Antibody variants against a Leuconostoc helix-turn-helix protein

The target is a helix-turn-helix motif-containing protein from Leuconostoc, possibly a single domain of it: MEIVNRVQHYRKQANLTQEKLAQLAHVSRKTINSLEHGHYTPSLLLALQISKILNLDINVIFSIKE

The starting binder is an antibody Fv: VH: QVQLVQSGAEVKKPGASVKVSCKAFGYILTDYGMHWVRQAPGQGLEWVGWINPKYGVTRYAQKFQGRVTMTRDTSISTAYMELSRLRSDDTAVYYCARMPYETFGGLYSWGQGTMVTVSS VL: DIQMTQSPSSVSASVGDRVTIACQASQYISIYVNWYQQRPGKAPQLLIYKASTLQSGVPSRFSGSGSGTDFTLTINSLQPEDFATYYCQQSYDILLTFGGGTKLEIK

The predicted pose of the binder on its target:
């Protein structure tokens, strides 16, 4: 069971760089990059922040893969 | 108790600009996304774009890219949409509407609409 | 962009009838469709979100269903106040799009 995400897809759709999204979410760009490449499982707080920044339902961006 | 109150009707000539305001009552402007939707006479709803009032992030429908700017002033709980280089086919009622950030995706509070008429 | 194709464009029905309105997305959008009612001269009002969840205050004669690409709005036992135009709208993308609308006329 793992979390998959579409953060890169929606970040690009919002015309945001990894750096800008990281700035808005108060994390490093490296954290955003690791998240987008599947090397990092975000905290609930980070997932909610990203959802709020992009104005999308959290379940549109993040899902569980069995 | 939530209310979105928009500025009054505008009559403009082609080539001019219009700036429509949307003042929020009964909630904190930065807690919700603000969308702008227009409706030409006798036509359907057309999404213009949105602003995230907390972060200032904006995105516009392709057909308005380069002609529309969405801003806000959080100190007076007001969002703005400015459309430039107006054409006659920009004649429409322009609505502001709010949408929750992270839990569902409906536009569940709408302003009363602002009629913008573009004519010679 | 995600295209939303709505049908029919208009329908005439009698009070008490059951009416079904269809909406099809050009790609998979899970359950992220909303339905709006717009009475003449008024702003739209949200009826249903996430395909099937009724907004607070919406009569139970309204229902929504579907997932993936095909969605329906159903009005059971049509009332005179249901004369309006209905729109579907997707919120699976940041770039929102609406269906073309269905005008419901009461015979």
């Amino acid at each position: 069971m793992e979390i998959v995400n579409r953060v890169q897809h929606y970040r690009k759709q919002a015309n945001l760089t990894q750096e800008k999204l990281a700035q808005l979410a108060h994390v490093s760009r490296k954290t955003i990059n690791s998240l987008e490449h599947g090397h990092y499982t975000p905290s609930l707080l980070l997932a909610l922040q990203i959802s709020k920044i992009l104005n999308l339902d959290i379940n549109v961006i993040f899902s569980i893969k069995e | 108790q939530v209310q979105l109150v928009q500025s009054g009707a505008e009559v403009k000539k082609p080539g001019a600009s219009v700036k429509v305001s949307c003042k929020a009552f009964g909630y904190i402007l930065t807690d919700y996304g603000m969308h702008w939707v227009r409706q030409a006479p006798g036509q359907g709803l057309e999404w213009v774009g949105w602003i995230n009032p907390k972060y200032g992030v904006t995105r516009y429908a392709q057909k308005f890219q380069g002609r529309v700017t969405m801003t806000r002033d959080t100190s007076i709980s007001t969002a703005y949409m400015e459309l430039s280089r107006l054409r006659s086919d920009d004649t429409a009622v322009y609505y502001c509407a709010r949408m929750p950030y992270e839990t569902f995706g409906g536009l569940y509070s709408w302003g009363q609409g602002t009629m913008v008429t573009v004519s010679s | 962009d995600i295209q939303m194709t709505q049908s029919p464009s208009s329908v005439s029905a009698s009070v008490g009838d059951r009416v079904t309105i269809a909406c099809q997305a050009s790609q998979y959008i899970s359950i992220y469709v909303n339905w709006y009612q717009q009475r003449p001269g008024k702003a739209p009002q949200l009826l249903i979100y996430k395909a099937s969840t009724l907004q607070s205050g919406v009569p139970s004669r309204f229902s929504g269903s579907g997932s993936g690409t095909d969605f329906t709005l159903t009005i059971n036992s049509l009332q005179p106040e249901d004369f309006a135009t209905y729109y579907c709208q997707q919120s699976y993308d940041i770039l929102l799009t609406f269906g073309g609308g269905t005008k419901l006329e009461i015979k």

Heavy and light chain residues carry the prefixes H: and L:, and target residues have none. Numbering is sequential along each chain. All structures and binding effects here are computed, and none is measured.

The site combines helices and loops. The heavy chain covers Lys52, Ile53 and Leu54 at the end of a helix, along with the loop residue Asn55. CDR-L1 and CDR-L2 meet Asp57 further along that loop, while CDR-L3 lies against Arg6 and the helix bearing Tyr10, Gln13 and Ala14. Each variant is built on the best design so far and compared with it.

The first variant is L:Ile94Tyr, in CDR-L3. The isoleucine nestles among Tyr10, Gln13, Ala14, Leu54 and Leu56, and its backbone hydrogen-bonds to Gln13. The mutation renders the binder less potent in the prediction, so it is dropped. Tyrosine loses Leu54 and the backbone bond, and contacts with Asn55, Ala14 and Val60 slip elsewhere. The ring is probably too large for this niche.

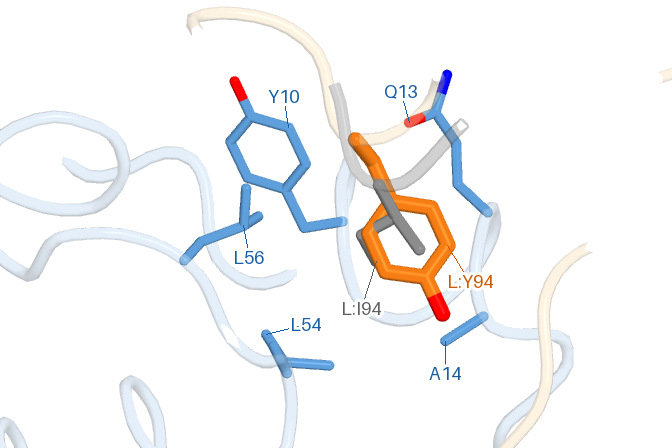
L:Ile94Tyr beside Tyr10, Gln13, Ala14, Leu54 and Leu56, with the old side chain gray, the new one orange and target residues blue. These views use one predicted model apiece and draw its polar contacts as dashes; a bond that most other predictions lack is treated as absent in the text.

Next is H:Asn52Tyr + H:Tyr55Ile, in CDR-H2. The asparagine hydrogen-bonds to the backbone of Lys52 and Ile53, while the tyrosine rests against those residues and Leu24. Binding drops, per the model, and the start stays. H:Tyr52 merely leans on Lys52, and H:Ile55 reaches only Leu24. A small amide and a broad ring seem to suit this helix end better, though the two effects cannot be separated.

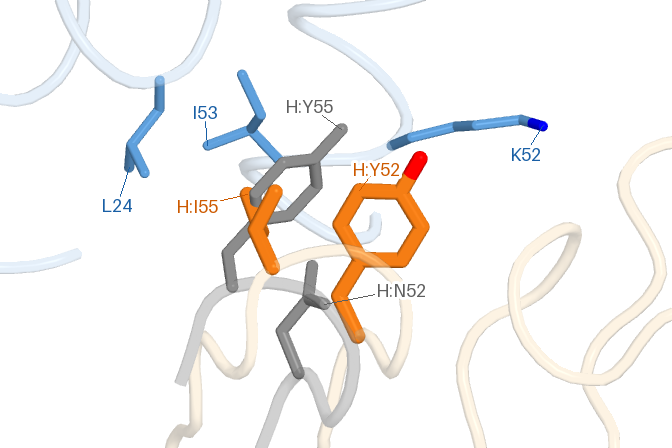
H:Asn52Tyr + H:Tyr55Ile with Leu24, Lys52 and Ile53.

L:Tyr32Arg + L:Asp93Asn changes a CDR-L1 tyrosine that hydrogen-bonds to Asp57 and covers it and Val60, plus a CDR-L3 aspartate bonded to Gln13. The model estimates that the pair greatly diminishes binding, and it is set aside. This variant cannot be placed reliably on the target, so there are no contacts to explain the result.

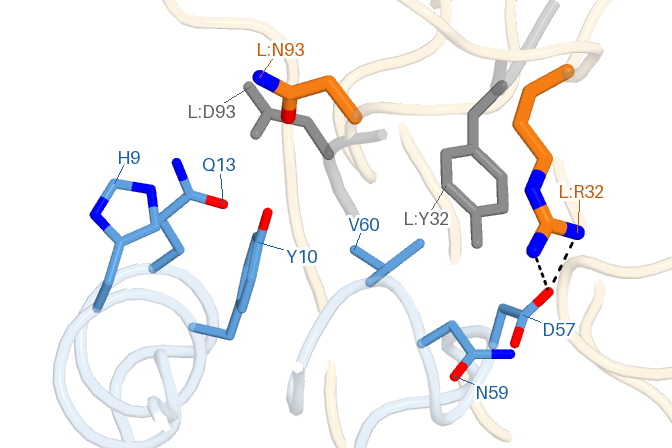
L:Tyr32Arg + L:Asp93Asn with target residues including Gln13, Asp57 and Val60.

H:Gly105Pro + L:Asp93Glu alters the same aspartate at Gln13, together with a CDR-H3 glycine that has no consistent partner on the target. The pair is predicted to render the binder more potent, and both mutations are carried forward. The glutamate keeps Gln13 and adds a salt bridge to Arg6 and a hydrogen bond to His9. Its extra methylene plausibly brings the charge within reach. The proline makes no lasting contact at this stage, but could help by stiffening its loop.

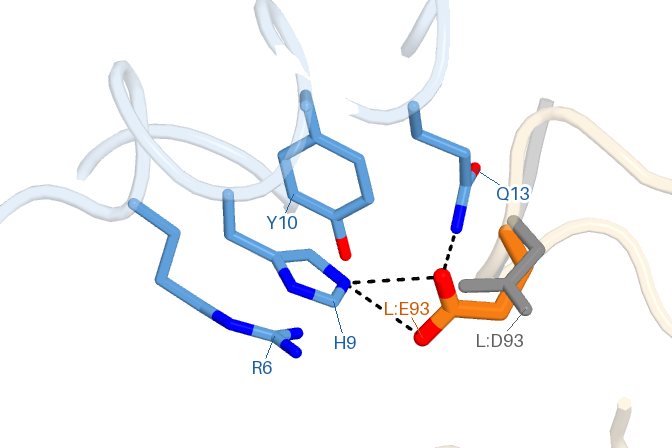
L:Asp93Glu with Arg6, His9, Tyr10 and Gln13.

H:Trp50Gln + H:Arg59Asn returns to CDR-H2. The tryptophan lies against Leu54 and Asn55 and hydrogen-bonds to the latter, while the arginine bonds to the Gln13 backbone and runs along Ala14 and Asn15. Modelled binding falls, and neither is kept. Glutamine holds Asn55 but gives up Leu54, and asparagine only grazes Gln13 and Ala14. Other heavy chain contacts with Leu16, Ile53 and Asn55 also go, suggesting that the smaller side chains leave this face poorly supported.

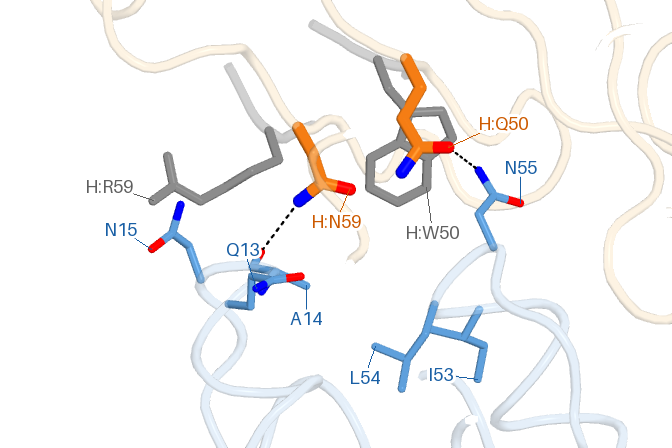
H:Trp50Gln + H:Arg59Asn with Gln13, Ala14, Asn15, Ile53, Leu54 and Asn55.

In L:Lys50Phe + L:Tyr92Leu, the original CDR-L2 lysine forms a salt bridge with Asp57. The CDR-L3 tyrosine hydrogen-bonds to Arg6, sits against Arg6 and Val60, and bonds to Tyr10 through its backbone. By the model's estimate, binding is sharply diminished, so both originals stay. Phenylalanine hardly reaches Asp57, and leucine retains only the backbone bond. The likely problem is that nonpolar side chains cannot replace the polar partners of these charged target residues.

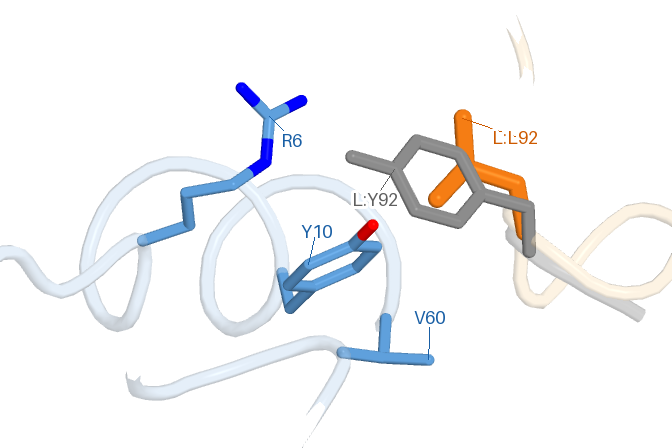
L:Tyr92Leu with Arg6, Tyr10 and Val60.

H:Gly33Gln + H:Arg59Leu replaces a CDR-H1 glycine whose backbone bonds to Asn55, and the arginine spanning Gln13 to Asn15. This renders the binder far less potent, as computed, and is discarded. Glutamine touches Asn55 without the bond, leucine only brushes Gln13 and Asn15, and L:Tyr92 stops packing against Arg6. Crowding at Asn55 and loss of the arginine's long polar reach may both contribute.

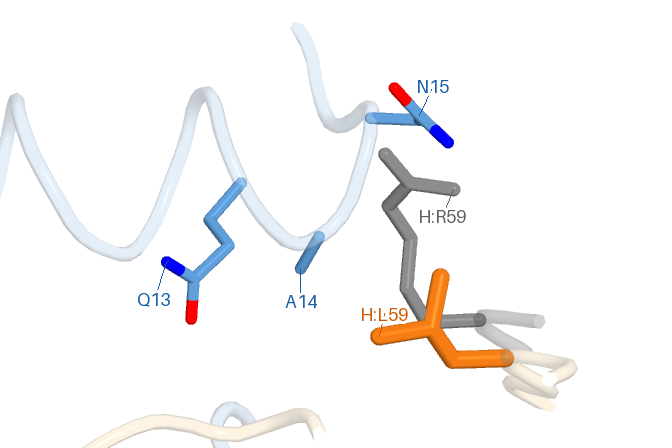
H:Arg59Leu with Gln13, Ala14 and Asn15.

H:Glu102Tyr + H:Phe104Lys lies in CDR-H3, where the glutamate has no stable target contact and the phenylalanine rests on Leu56 and Asp57. Binding rises, per the model, making this the best design so far. The tyrosine lies against Leu48 and Lys52, and its backbone pairs with that of Ile58, while the lysine only skims Asp57. Asn55 trades its bond with H:Gly33 for bonds with H:His35 and the H:Pro100 backbone. The new aromatic packing plausibly outweighs what is given up, though neither mutation is tested alone.

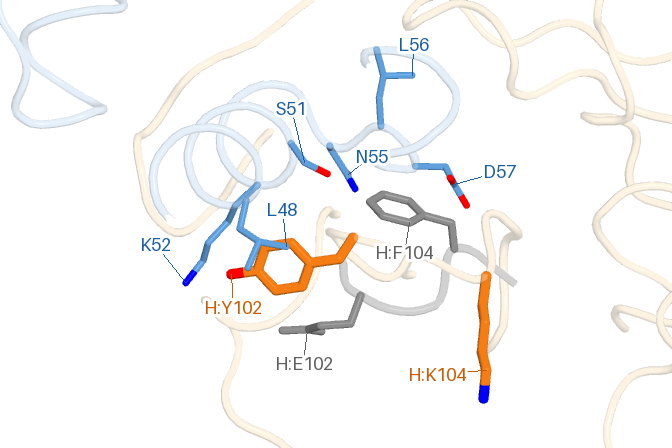
H:Glu102Tyr + H:Phe104Lys with Leu48, Ser51, Lys52, Asn55, Leu56 and Asp57.

L:Tyr92Phe + L:Leu95Pro involves the tyrosine bonded to Arg6 and a CDR-L3 leucine that touches Gln13. The model estimates much weaker binding, and the pair is dropped. Phenylalanine preserves the packing and the backbone bond but has no hydroxyl for Arg6, and proline loses Gln13. The light chain picks up contacts with His9 and Asn59, while the heavy chain loses some with Ala14, Lys52 and Asn55. The missing hydroxyl, a loop reshaped by proline, or both could be responsible.

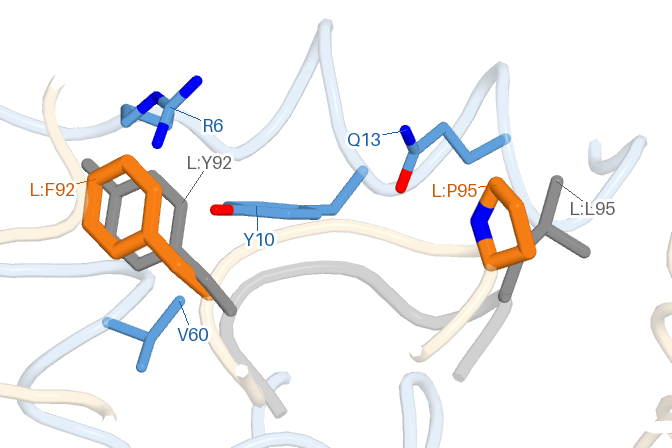
L:Tyr92Phe + L:Leu95Pro with Arg6, Tyr10, Gln13 and Val60.

H:Lys54Tyr changes a CDR-H2 lysine that scarcely meets the target's Lys52. It renders the binder more potent in the prediction and is carried forward. The tyrosine settles against Lys52, although H:Arg59 packing on Gln13 and a backbone bond from H:Tyr101 to Ser51 are lost. The gain probably comes from removing a positive charge near another and offering a flat surface to the target lysine's hydrocarbon stem.

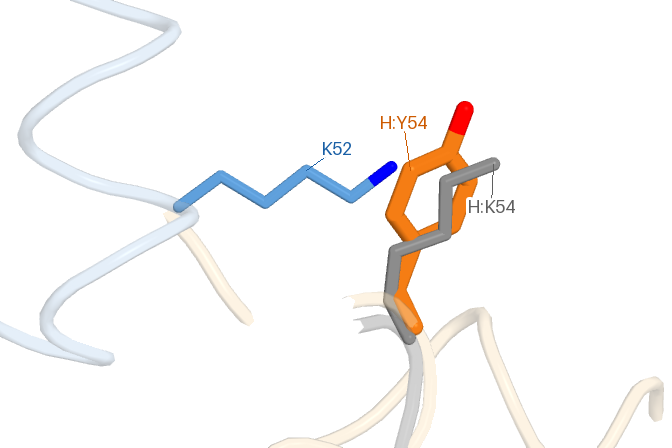
H:Lys54Tyr with Lys52.

H:Tyr54Phe takes the hydroxyl off that ring beside Lys52. Binding holds about steady, per the model, and tyrosine stays. Phenylalanine makes the same contact, which suggests that the hydroxyl adds little here.

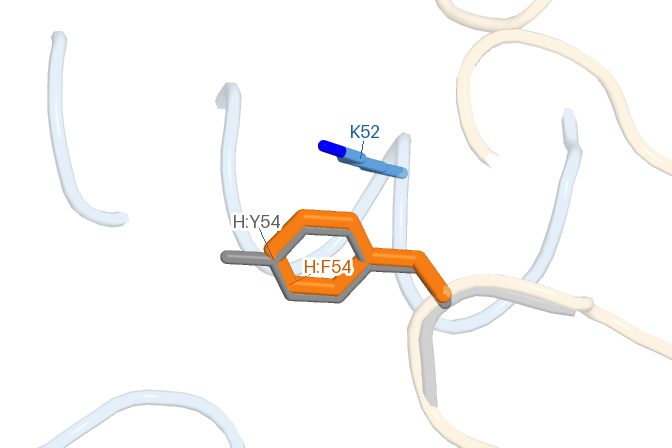
H:Tyr54Phe with Lys52.

H:Met99Lys + L:Tyr32Glu swaps a CDR-H3 methionine at the fringe of Asn55 and the tyrosine over Asp57 and Val60. The model estimates that this diminishes binding, so it is not kept. The lysine gains a bond to the Asn55 backbone. The glutamate still touches Val60, but loses the hydrogen bond to Asp57 and puts a negative charge beside it. Repulsion is a likely cause, though the lysine may carry its own cost.

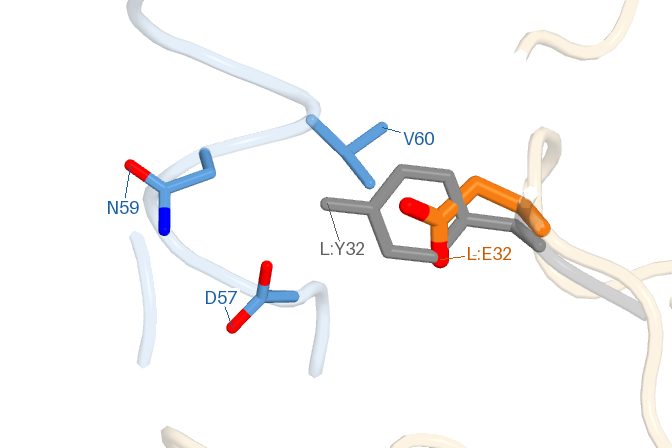
L:Tyr32Glu with Asp57, Asn59 and Val60.

H:Tyr102Gln + L:Tyr92Leu replaces the ring on Leu48 and Lys52 and the ring on Arg6 and Val60. The pair is predicted to render the binder far less potent, and both tyrosines remain. Glutamine stays well engaged, keeping the Ile58 backbone pairing, touching Ser51 and Lys52, and bonding to the Leu48 backbone. Leucine loses Arg6, while L:Tyr32 loses its bond to Asp57 and L:Ile94 comes off Leu54. This points toward the light chain mutation without isolating it.

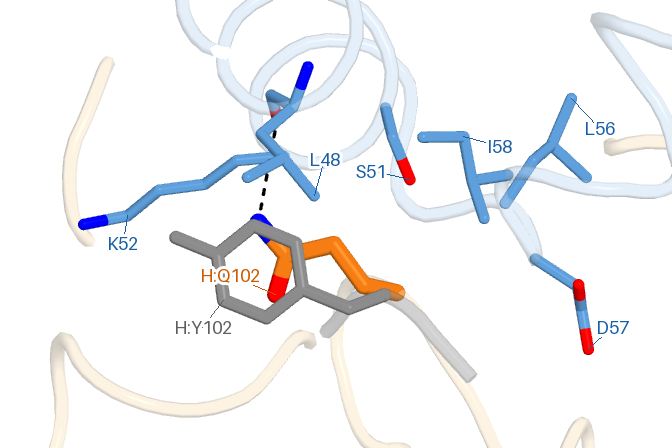
H:Tyr102Gln with target residues including Leu48, Ser51, Lys52 and Ile58.

H:Thr30Ser trims a CDR-H1 residue that makes no persistent target contact. Modelled binding is essentially level, and threonine is retained. Serine does not engage the target either, so the methyl group appears to matter little.

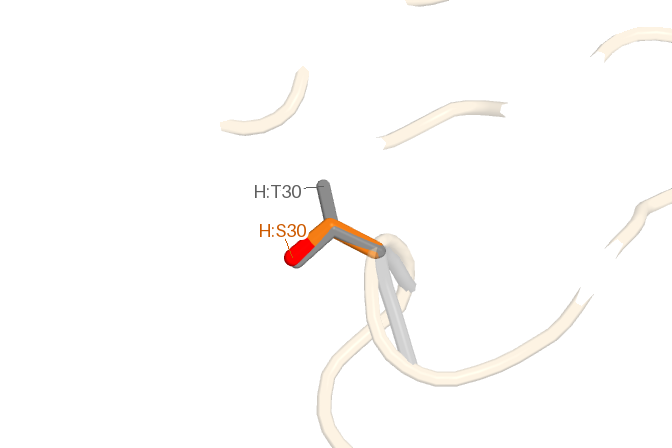
H:Thr30Ser, with no target residue near enough to be drawn.

H:Met99Lys + L:Leu96Trp changes the methionine near Asn55 and a CDR-L3 leucine with no regular target contact. The model estimates a large loss of binding, and the pair is discarded. Lysine only grazes Asn55, Leu56 and Asp57, and tryptophan finds no steady partner. Hydrogen bonds from H:Trp50 and H:Pro100 to Asn55, and from H:Asn52 to Ile53, disappear. Added bulk or charge may be displacing neighbouring loops.

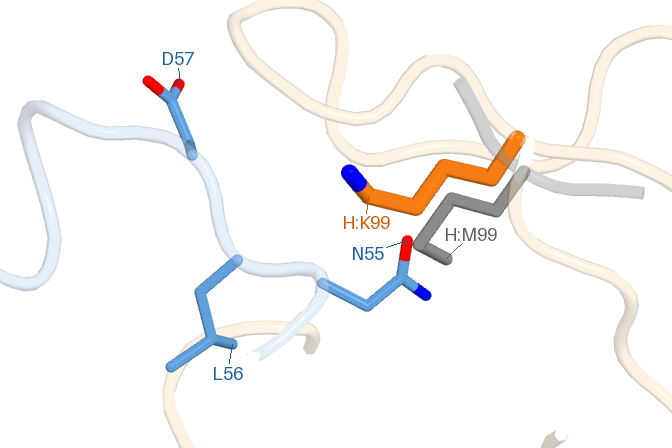
H:Met99Lys with Asn55, Leu56 and Asp57.

H:Gly33Thr adds a side chain to the glycine, which in the best design so far only brushes Asn55. Binding drops steeply, per the model, and glycine stays. Threonine touches and hydrogen-bonds to Asn55, and H:Lys104 gains contacts from Asn55 to Asp57. However, H:Trp50 loses its bond to Asn55, H:Asn52 loses its bond to Ile53, and H:Val57 leaves Leu16. Together with the glutamine variant, this suggests that a side chain here disturbs the fit, even when it makes contacts of its own.

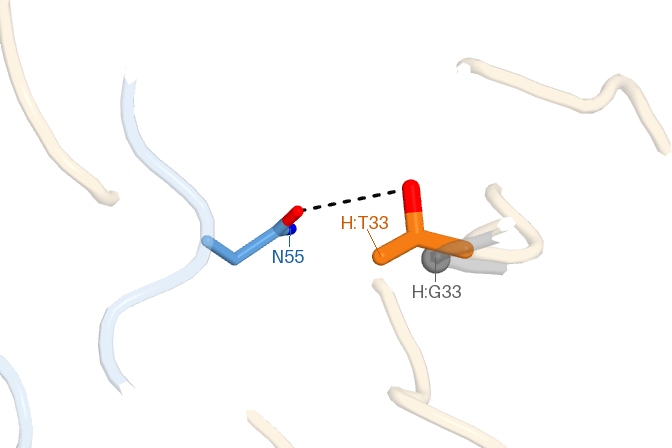
H:Gly33Thr with Asn55.

The best design overall, predicted to bind far better than the start, carries H:Lys54Tyr + H:Glu102Tyr + H:Phe104Lys + H:Gly105Pro + L:Asp93Glu: VH: QVQLVQSGAEVKKPGASVKVSCKAFGYILTDYGMHWVRQAPGQGLEWVGWINPYYGVTRYAQKFQGRVTMTRDTSISTAYMELSRLRSDDTAVYYCARMPYYTKPGLYSWGQGTMVTVSS VL: DIQMTQSPSSVSASVGDRVTIACQASQYISIYVNWYQQRPGKAPQLLIYKASTLQSGVPSRFSGSGSGTDFTLTINSLQPEDFATYYCQQSYEILLTFGGGTKLEIK

Its interface is modelled with confidence, and in this complex H:Pro105 rests against Asp57.

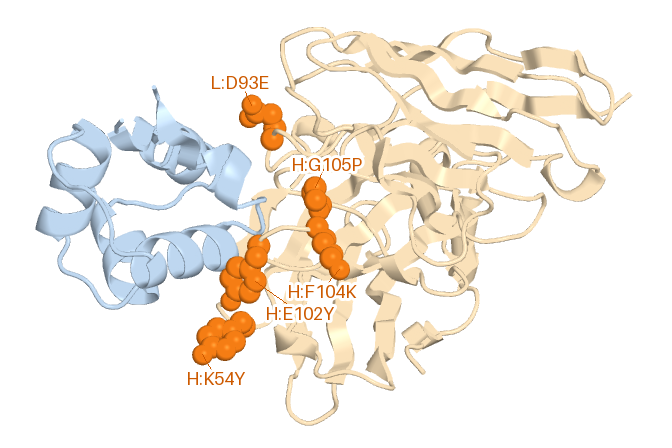
The whole final complex, with the target pale blue, the binder pale orange and side chains that differ from the start as orange spheres.

On the heavy chain, the predictions favor aromatic rings around the target's Lys52: H:Tyr55, H:Tyr101, H:Tyr102 and either tyrosine or phenylalanine at H:54. They also favor hydrogen bonds to the target's backbone, from the compact H:Asn52, the long H:Arg59 and the main chain of H:Tyr102. Asn55 appears best served by H:Trp50 and the H:Pro100 backbone, with H:Gly33 leaving room.

On the light chain, they favor L:Ile94 in the largely hydrophobic niche between Tyr10 and Leu54, with matched polar groups around it: L:Tyr92 and L:Glu93 toward Arg6, His9 and Gln13, and L:Tyr32 and L:Lys50 at Asp57. The clearest things to avoid, each tested alone, are threonine at H:33 and tyrosine at L:94. Paired mutations also argue, less directly, against replacing L:Tyr92, shortening H:Arg59, or putting a charge at L:32 or lysine at H:99.